Swapping residues in a minibinder against a Geminocystis rhodanese domain protein

The target is a rhodanese domain-containing protein from Geminocystis sp. NIES-3709: MISINVEELAVILTEENHEIQLIDVREESEAEIVFLPSFKLLPLSQYEQWRNQIKTILNPDLETIVMCHHGIRSANMCQWLISQGFTKVKNVSGGIDAYAIYIDSSISRY

The starting binder had 73 residues: QRPDYVAFLEDLAKRQDPESAIEFMEQVFEEYQREARNRRGYSEDDREEAEEFLEMLRELFRKYLKKYKEKNQ

Structure prediction before any mutation:
């Protein structure tokens, strides 16, 4: 599993590369507080609902960047994606909270 | 109210060898405890709920690892 920091994430977001898959594994209630619009929300607690569809939802051959609040849940998701045959998986170190601190102080923290 | 990650964590643990799974789960628990303790507006009741949740996951993980060890003997 590879990690990127929020500075690297910020660059990726400005490039708008549609072949990079951005997923946020936080809960819906957390996304109501703050959400980065380039991400697709895929709540980890809904695993039983989406696990069999993961290769329909995401392309395992494309780069996949996973984020959560502090980088722990998303690190676990990265390991699971690797087990499913994804080969280009990256975790956002420090999560959206680090993004709010270091990149964009205008978004809400919680 | 409290998100349920049990199914995800159980399936993830099945895909790792027992030592790696234990180390991984202990790291997850430790980080979750730190996050829970440091969350803004966190009450004592919220902390107790998080601790109970983490104890449940720890027990489930130990049960899984016991089954894994038995299967591989």
């Amino acid at each position: 599993m590879i990690s990127i920091n929020v500075e690297e994430l910020a660059v990726i977001l400005t490039e708008e590369n549609h072949e990079i898959q951005l997923i946020d594994v936080r809960e819906e209630s957390e996304a109501e507080i703050v959400f980065l619009p380039s991400f697709k929300l895929l709540p980890l607690s809904q695993y039983e609902q989406w696990r069999n569809q993961i290769k329909t939802i995401l392309n395992p051959d494309l780069e996949t960047i996973v984020m959560c609040h502090h980088g722990i849940r998303s690190a676990n998701m990265c390991q699971w994606l690797i087990s499913q045959g994804f080969t280009k998986v990256k975790n956002v170190s420090g999560g959206i909270d680090a993004y709010a601190i270091y990149i964009d102080s205008s978004i809400s923290r919680y | 109210q409290r998100p349920d990650y049990v199914a995800f964590l159980e399936d993830l643990a099945k895909r790792q060898d027992p030592e790696s799974a234990i180390e991984f789960m202990e790291q997850v628990f430790e980080e979750y405890q730190r996050e829970a303790r440091n969350r803004r507006g966190y009450s004592e009741d919220d902390r107790e709920e998080a601790e109970e949740f983490l104890e449940m996951l720890r027990e489930l993980f130990r049960k899984y690892l016991k089954k894994y060890k038995e299967k591989n003997q």

The site on the target combined a largely nonpolar patch (Leu44, Tyr47, Met77, Trp80), the neighboring amides of Asn76 and Gln79, and a stretch containing His69, His70, Ile72 and Arg73. The binder met it with its first two helices. All structures and outcomes here were computed rather than measured, so every statement about binding is a prediction. Each round began from the best design so far, and swaps always refer to the binder.

Round 1 combined A7W, F8I, D11W and E31V. Ala7 had rested against the target's Glu48, Phe8 against Leu44, Tyr47, Asn76, Met77 and Trp80, and Glu31 against Ile72, while Asp11 hydrogen-bonded to Tyr47 and Trp80. The swaps left the predicted hold looser, with no dependable pose. Two bulky tryptophans may have crowded the interface, but the causes could not be separated.

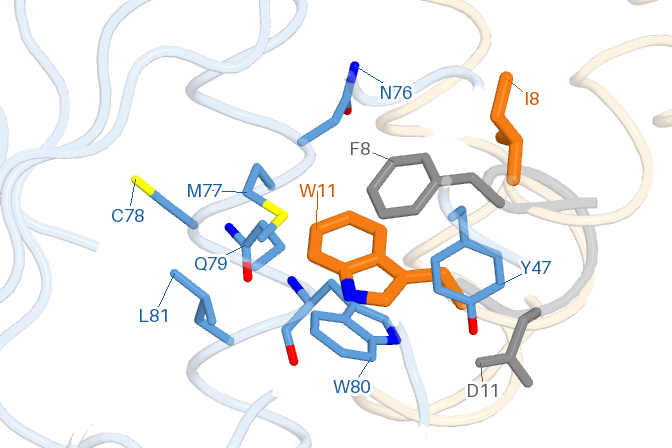
F8I and D11W near the target's Tyr47, Asn76, Met77 and Trp80, with old side chains gray, new ones orange and target residues blue. The close-ups each come from a single predicted structure, whose polar contacts are dashed; some don't hold up in repeat predictions, and the text doesn't count them.

Round 2 tried Y5S. Tyr5 had lain against the target's Leu44, Ser45 and Arg73, also hydrogen-bonding to the arginine. The variant lost predicted affinity and could not be placed reliably. Serine keeps a hydroxyl but lacks the ring, so it probably could neither cover that surface nor reach as far.

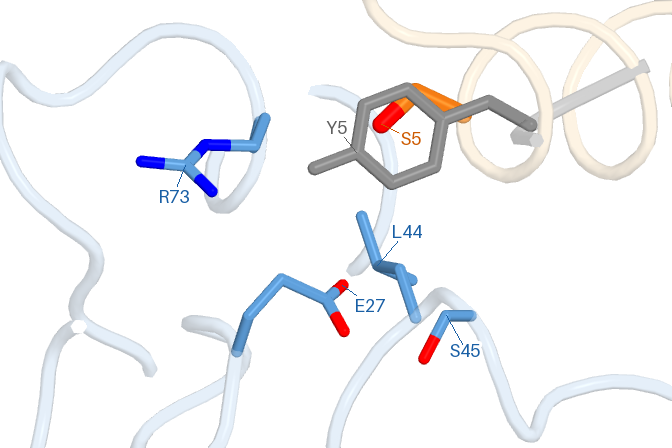
Y5S beside the target's Glu27, Leu44, Ser45 and Arg73.

Round 3 made P3T, D4E, F8Q and L12F. Pro3 had touched the target's Glu27, Asp4 had grazed Ser45, Phe8 had covered the nonpolar patch, and Leu12 had leaned on Asn76, Gln79 and Trp80. Computed binding moved downward, and the pose was uncertain. A polar glutamine on that patch was one plausible cause among four.

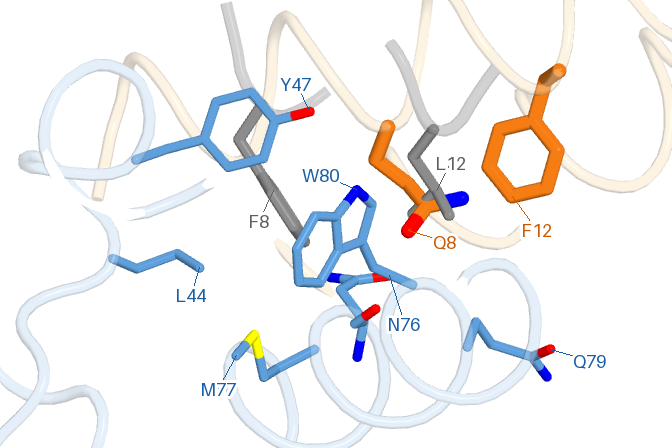
F8Q and L12F with the target's Leu44, Tyr47, Asn76, Gln79 and Trp80.

Round 4 brought D11N, R15K, E31D and E35S. Besides Asp11's hydrogen bonds and Glu31's contact with the target's Ile72, this involved Arg15, which brushed Trp80, Ser83 and Gln84, and Glu35, which sat against His70. The result was a looser predicted binder with no settled position. The swaps were chemically mild, but three shortened a side chain, and reach may have mattered.

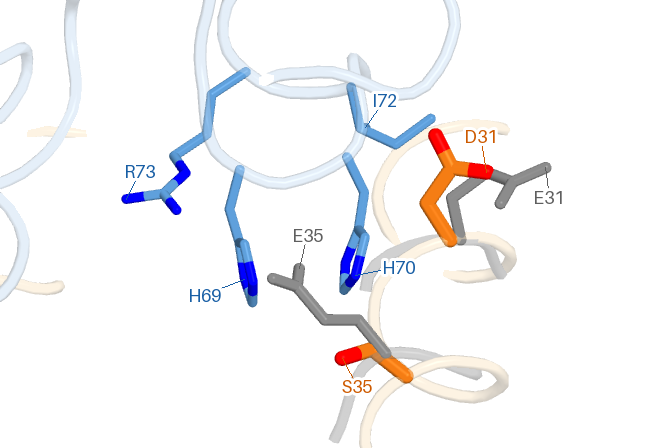
E31D and E35S near the target's His69, His70, Ile72 and Arg73.

Round 5 was L12K alone, replacing the leucine that lay on the target's Asn76, Gln79 and Trp80. The modelled association was far stronger, and this became the best design so far. Lys12 hydrogen-bonded to Asn76 and Gln79, whose amide oxygens are natural partners for its amino group. The pose also shifted: the binder's Tyr5 gained a hydrogen bond to Glu27, Arg15 settled onto Trp80, Phe24 reached Leu44, and Phe8 left Met77. The gain may have reflected this reseating as much as the lysine's own bonds.

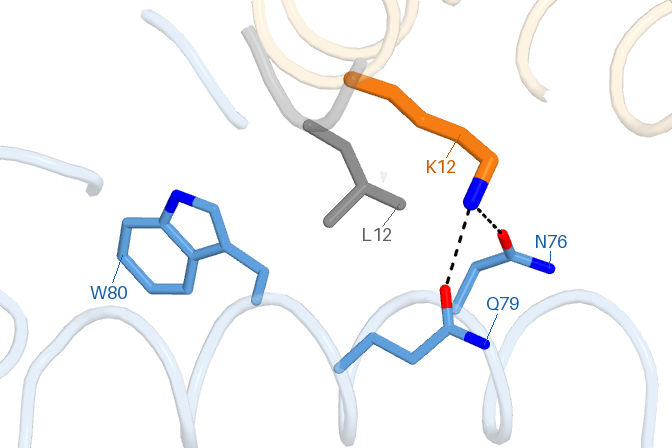
L12K with the target's Asn76, Gln79 and Trp80.

Round 6 added P3N, F8W, R15L and F24L to the Lys12 design. Pro3 had touched the target's Glu27, Phe8 the nonpolar patch, Arg15 Trp80, and Phe24 Leu44, Ile72, Arg73 and Asn76. The predicted grip was much looser, and no trustworthy complex emerged. Enlarging one ring while removing another could have spoiled the fit despite the hydrophobic replacements.

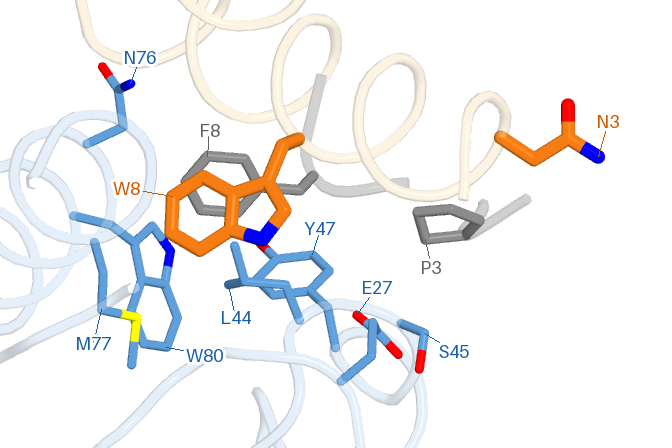
F8W and P3N near the target's Glu27, Leu44, Tyr47, Asn76 and Trp80.

Round 7 tried D4E, A7I, Q27E and E35A. Asp4 had skimmed the target's Ser45, Ala7 had met Tyr47 and Glu48, and the binder's Gln27 had met Ile72. Glu35 had hydrogen-bonded to His69 and touched Tyr110, though it lay near the like-charged Glu30. The variant lost a great deal of predicted affinity and had no clear pose. Any relief from that repulsion was apparently outweighed, perhaps by the missing hydrogen bond or the extra bulk at position 7.

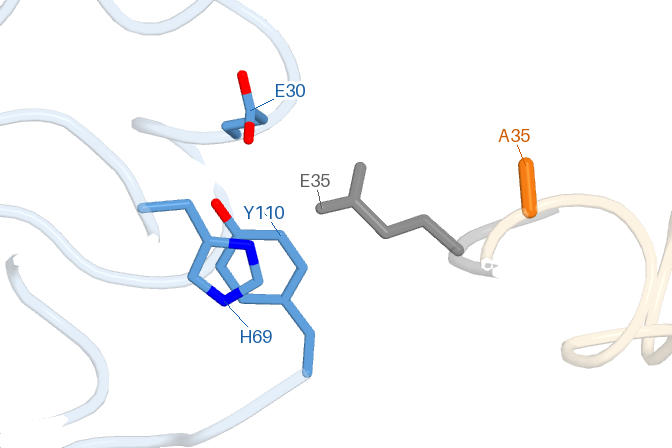
E35A near the target's Glu30, His69 and Tyr110.

Round 8 made Y5I. Tyr5 by then hydrogen-bonded to the target's Glu27 and Arg73 while lying against Leu44, Ser45 and Arg73. Computed binding went sharply downward, leaving the placement unresolved. Taken with Y5S, this suggested that neither a small hydroxyl nor plain hydrophobic bulk could replace a ring with a polar tip.

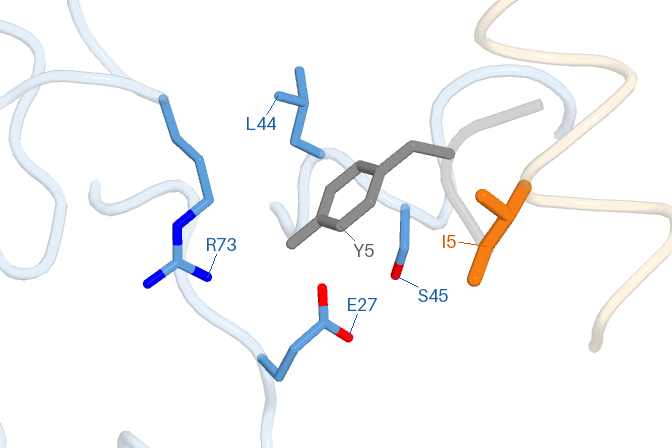
Y5I beside the target's Glu27, Leu44, Ser45 and Arg73.

Round 9 tested R39W, at a loop residue with no consistent partner on the target. This gave a much looser predicted binder that could not be positioned with confidence. The contacts did not explain the loss.

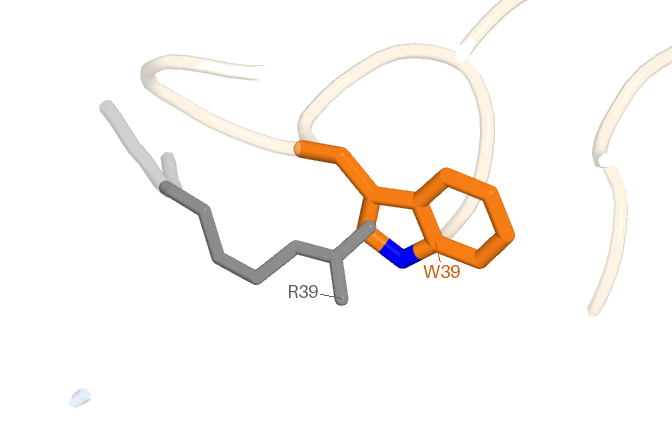
R39W, with no target residue close enough to be drawn.

Round 10 made R15V, replacing the arginine that rested on the target's Trp80. The modelled association was far weaker. Val15 only grazed Ser83. The binder's Asp11 gained a salt bridge to Arg51, but the hydrogen bonds from Tyr5 to Glu27 and from Glu31 to His70 disappeared, as did Glu35's contact with Tyr110. Valine was probably too short to lie across the tryptophan, and the disturbance seemed to spread along the interface.

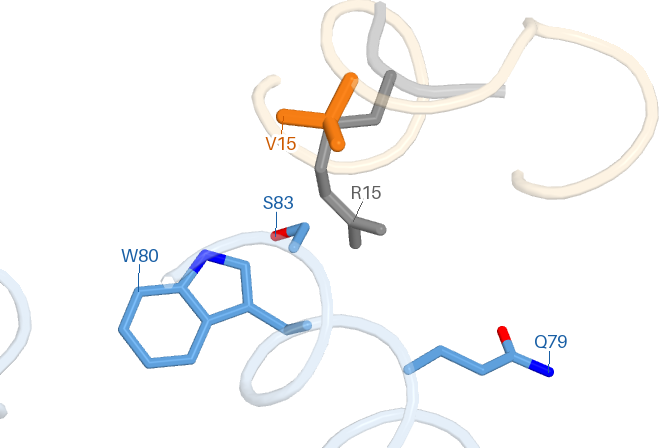
R15V with the target's Gln79, Trp80 and Ser83.

Round 11 combined Y5H, K12M, F24H and E35L. Tyr5 had hydrogen-bonded to the target's Glu27 and Arg73, Lys12 to Asn76 and Gln79, and Glu35 to His69, while Phe24 lay against Ile72 and its neighbors. The swaps left the predicted hold much looser and the pose in doubt. With three hydrogen-bonding residues and a hydrophobic ring changed together, none could be singled out.

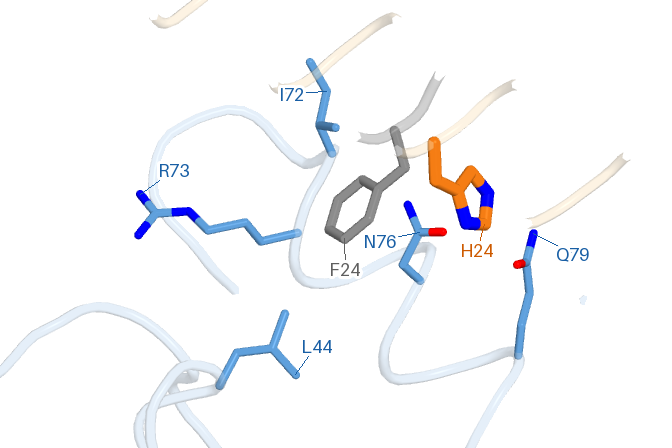
F24H near the target's Leu44, Ile72, Arg73 and Asn76.

Round 12 tried P3H, at the proline touching the target's Glu27. The variant shed much of its predicted affinity, and no reliable placement was found. One small contact hardly explained that, though proline's rigidity may have helped shape the start of the first helix.

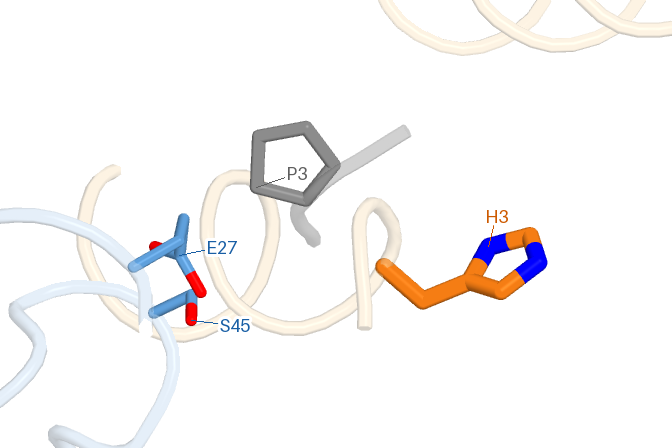
P3H near the target's Glu27 and Ser45.

Round 13 made P3Q, F8V, F24Y and E35K. Pro3 had met the target's Glu27, both phenylalanines had touched Leu44 and Asn76, and Glu35 had bonded to His69. Computed binding fell steeply, without a convincing pose. Valine would cover less of the patch than Phe8, and a lysine placed near the target's Glu30 did not rescue the set.

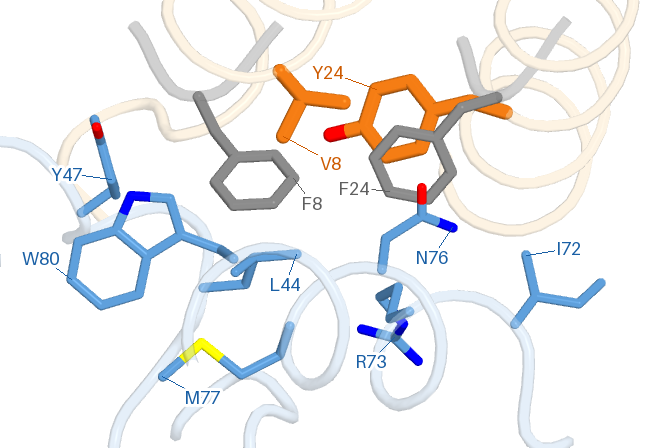
F8V and F24Y with the target's Leu44, Tyr47, Ile72, Asn76 and Trp80.

Round 14 brought D4I, F8L, F24I and E35A, altering the same two rings, Glu35's link to the target's His69, and Asp4's light touch on Ser45. The result was a far looser predicted binder of uncertain orientation. Aliphatic side chains may have been poor substitutes for flat rings here, although the other two swaps clouded that reading.

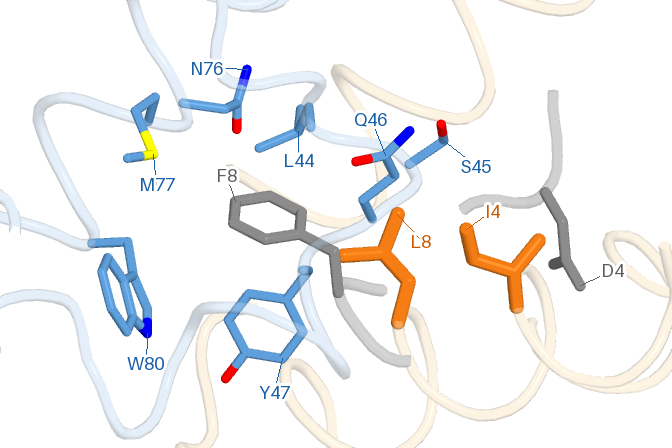
F8L and D4I near the target's Leu44, Ser45, Tyr47 and Trp80.

Round 15 was D4T alone, where the aspartate had only brushed the target's Ser45. The modelled association was much weaker, with no dependable pose. So faint a contact offered little explanation, but threonine's branching close to the backbone might have fitted badly early in the helix.

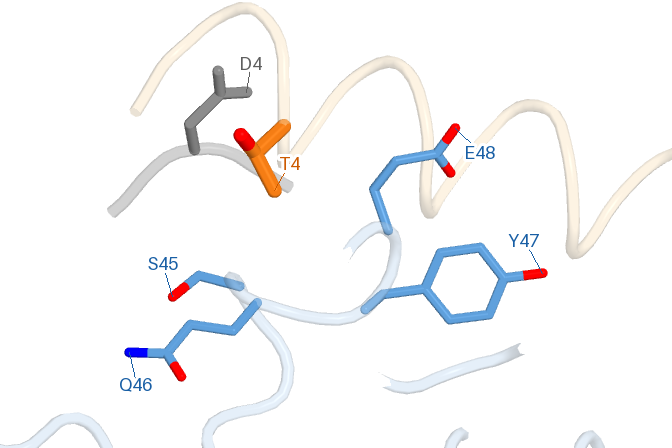
D4T near the target's Ser45, Gln46, Tyr47 and Glu48.

Round 16 combined D4R, R15S, E31Y and E35L. Asp4 had grazed the target's Ser45, Arg15 had rested on Trp80, and Glu35 had bonded to His69. Glu31 had made a hydrogen bond to His70 and a salt bridge to Arg73. The predicted hold became far looser, and the complex was poorly defined. Removing both acids from the histidine stretch was a likely contributor, as was shortening residue 15.

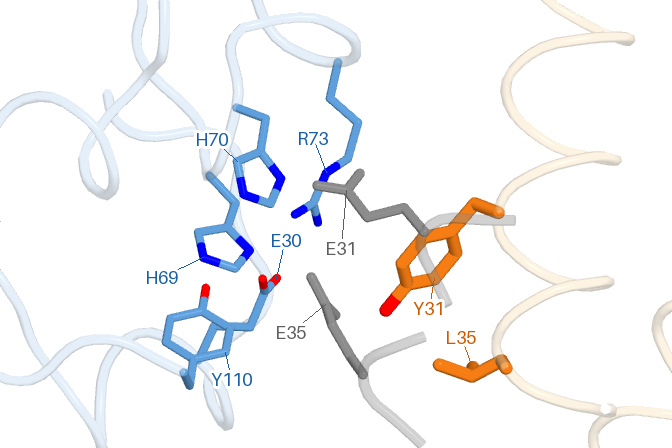
E35L and E31Y near the target's Glu30, His69, His70, Arg73 and Tyr110.

Round 17 tested E31T, at the glutamate linked to the target's His70 and Arg73. The variant lost predicted affinity heavily and could not be placed with any assurance. Threonine is short and uncharged, so the loss suggested that glutamate's reach, its charge or both were needed.

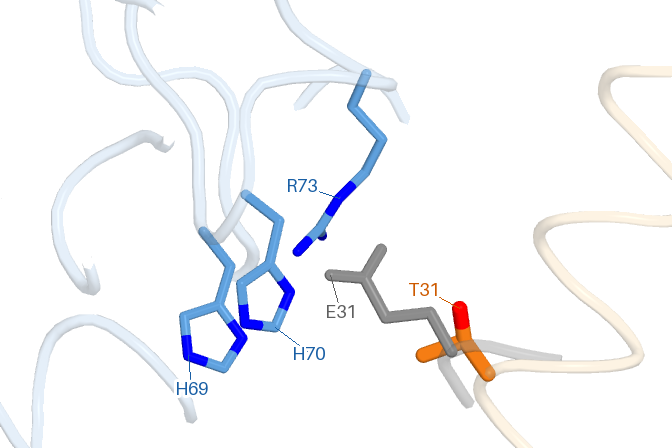
E31T beside the target's His69, His70 and Arg73.

Round 18 made D4G, K12L, S20E and Q27A. Asp4 had skimmed the target's Ser45, Lys12 had hydrogen-bonded to Asn76 and Gln79, Ser20 had no regular partner, and Gln27 had lain against Ile72. Computed binding moved strongly upward, making this the best design so far. Gly4 lightly touched Leu44, Ser45 and Tyr47, Leu12 returned to Asn76, Gln79 and Trp80, Glu20 found no steady partner, and Ala27 only grazed Ile72.

The pose shifted again. The binder's Tyr5 gained a hydrogen bond to Asn76, Phe8 regained Met77, and Glu31 came against Ile72, while Pro3 left Glu27 and Tyr5 lost its Glu27 bond and Ser45 contact. Smaller residues at 4 and 27 may have let the helices seat better, but no single swap could be credited. Since leucine had fared far worse than lysine in the starting design, the preference at 12 may have depended on its surroundings.

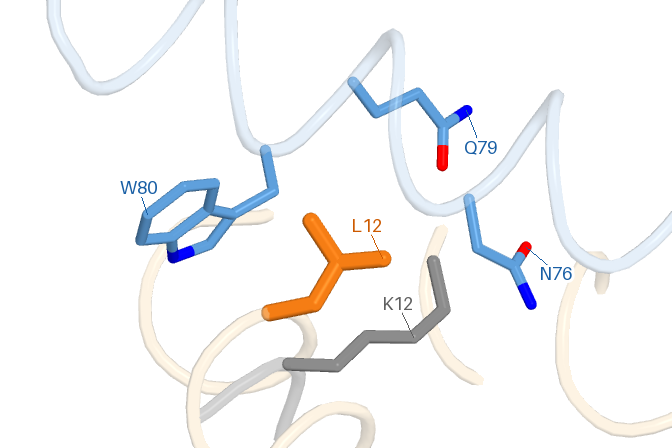
K12L with the target's Asn76, Gln79 and Trp80.

Round 19 applied Q1E, L12I, E35D and R40N to that design. Gln1 had no lasting contact, Leu12 lay on the target's Asn76, Gln79 and Trp80, Glu35 hydrogen-bonded to His69 and His70, and Arg40 brushed Tyr110. This produced a much looser predicted binder with no credible pose. Isoleucine's different branching or aspartate's shorter reach could have been responsible.

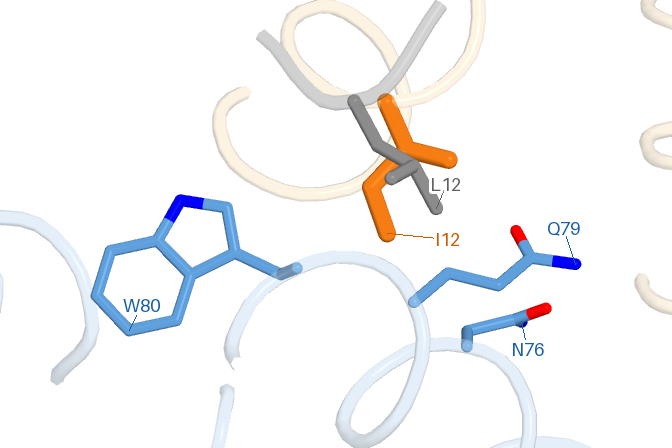
L12I with the target's Asn76, Gln79 and Trp80.

The best design overall came from round 18. It differed from the start only by D4G, S20E and Q27A, and was predicted to bind far more tightly through a confidently modelled interface: QRPGYVAFLEDLAKRQDPEEAIEFMEAVFEEYQREARNRRGYSEDDREEAEEFLEMLRELFRKYLKKYKEKNQ

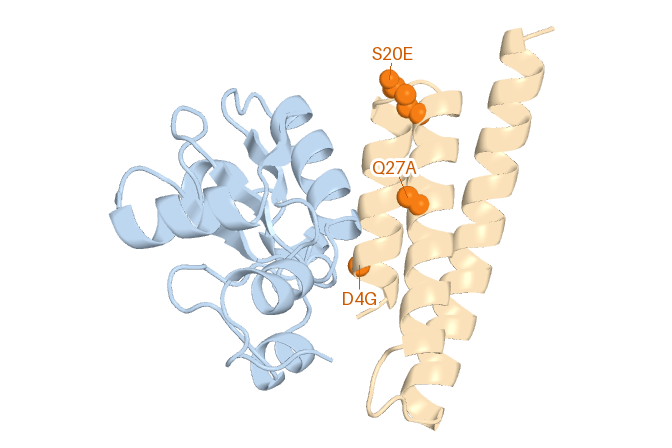
The final complex, with the target pale blue, the binder pale orange and side chains that differ from the start as orange spheres.

For this target, the predictions favored a first helix carrying Tyr5 against the target's Leu44 and Arg73, with a hydrogen bond to Asn76, and Phe8 across Leu44, Tyr47, Asn76, Met77 and Trp80. Around them, a small Ala7 met Glu48, Leu9 touched Asn76, Asp11 bonded to Tyr47, and Leu12 covered Asn76, Gln79 and Trp80, with lysine an alternative in a different pose. On the second helix they favored long acidic side chains, with Glu31 bonding to the target's His70 and Glu35 to both His69 and His70. The binder's Arg34 added contact with His70, and Arg39 with Tyr110.

The predictions went against removing Tyr5's ring, shortening Glu31 or Arg15, and putting histidine at 3, threonine at 4 or tryptophan at 39, all tested as single swaps. Every variant altering Phe8, Phe24 or Glu35 also fared worse, though those were only changed alongside other residues. The favored design kept those side chains and paired them with small residues at 4 and 27 and a glutamate at 20, a combination supported only as a group.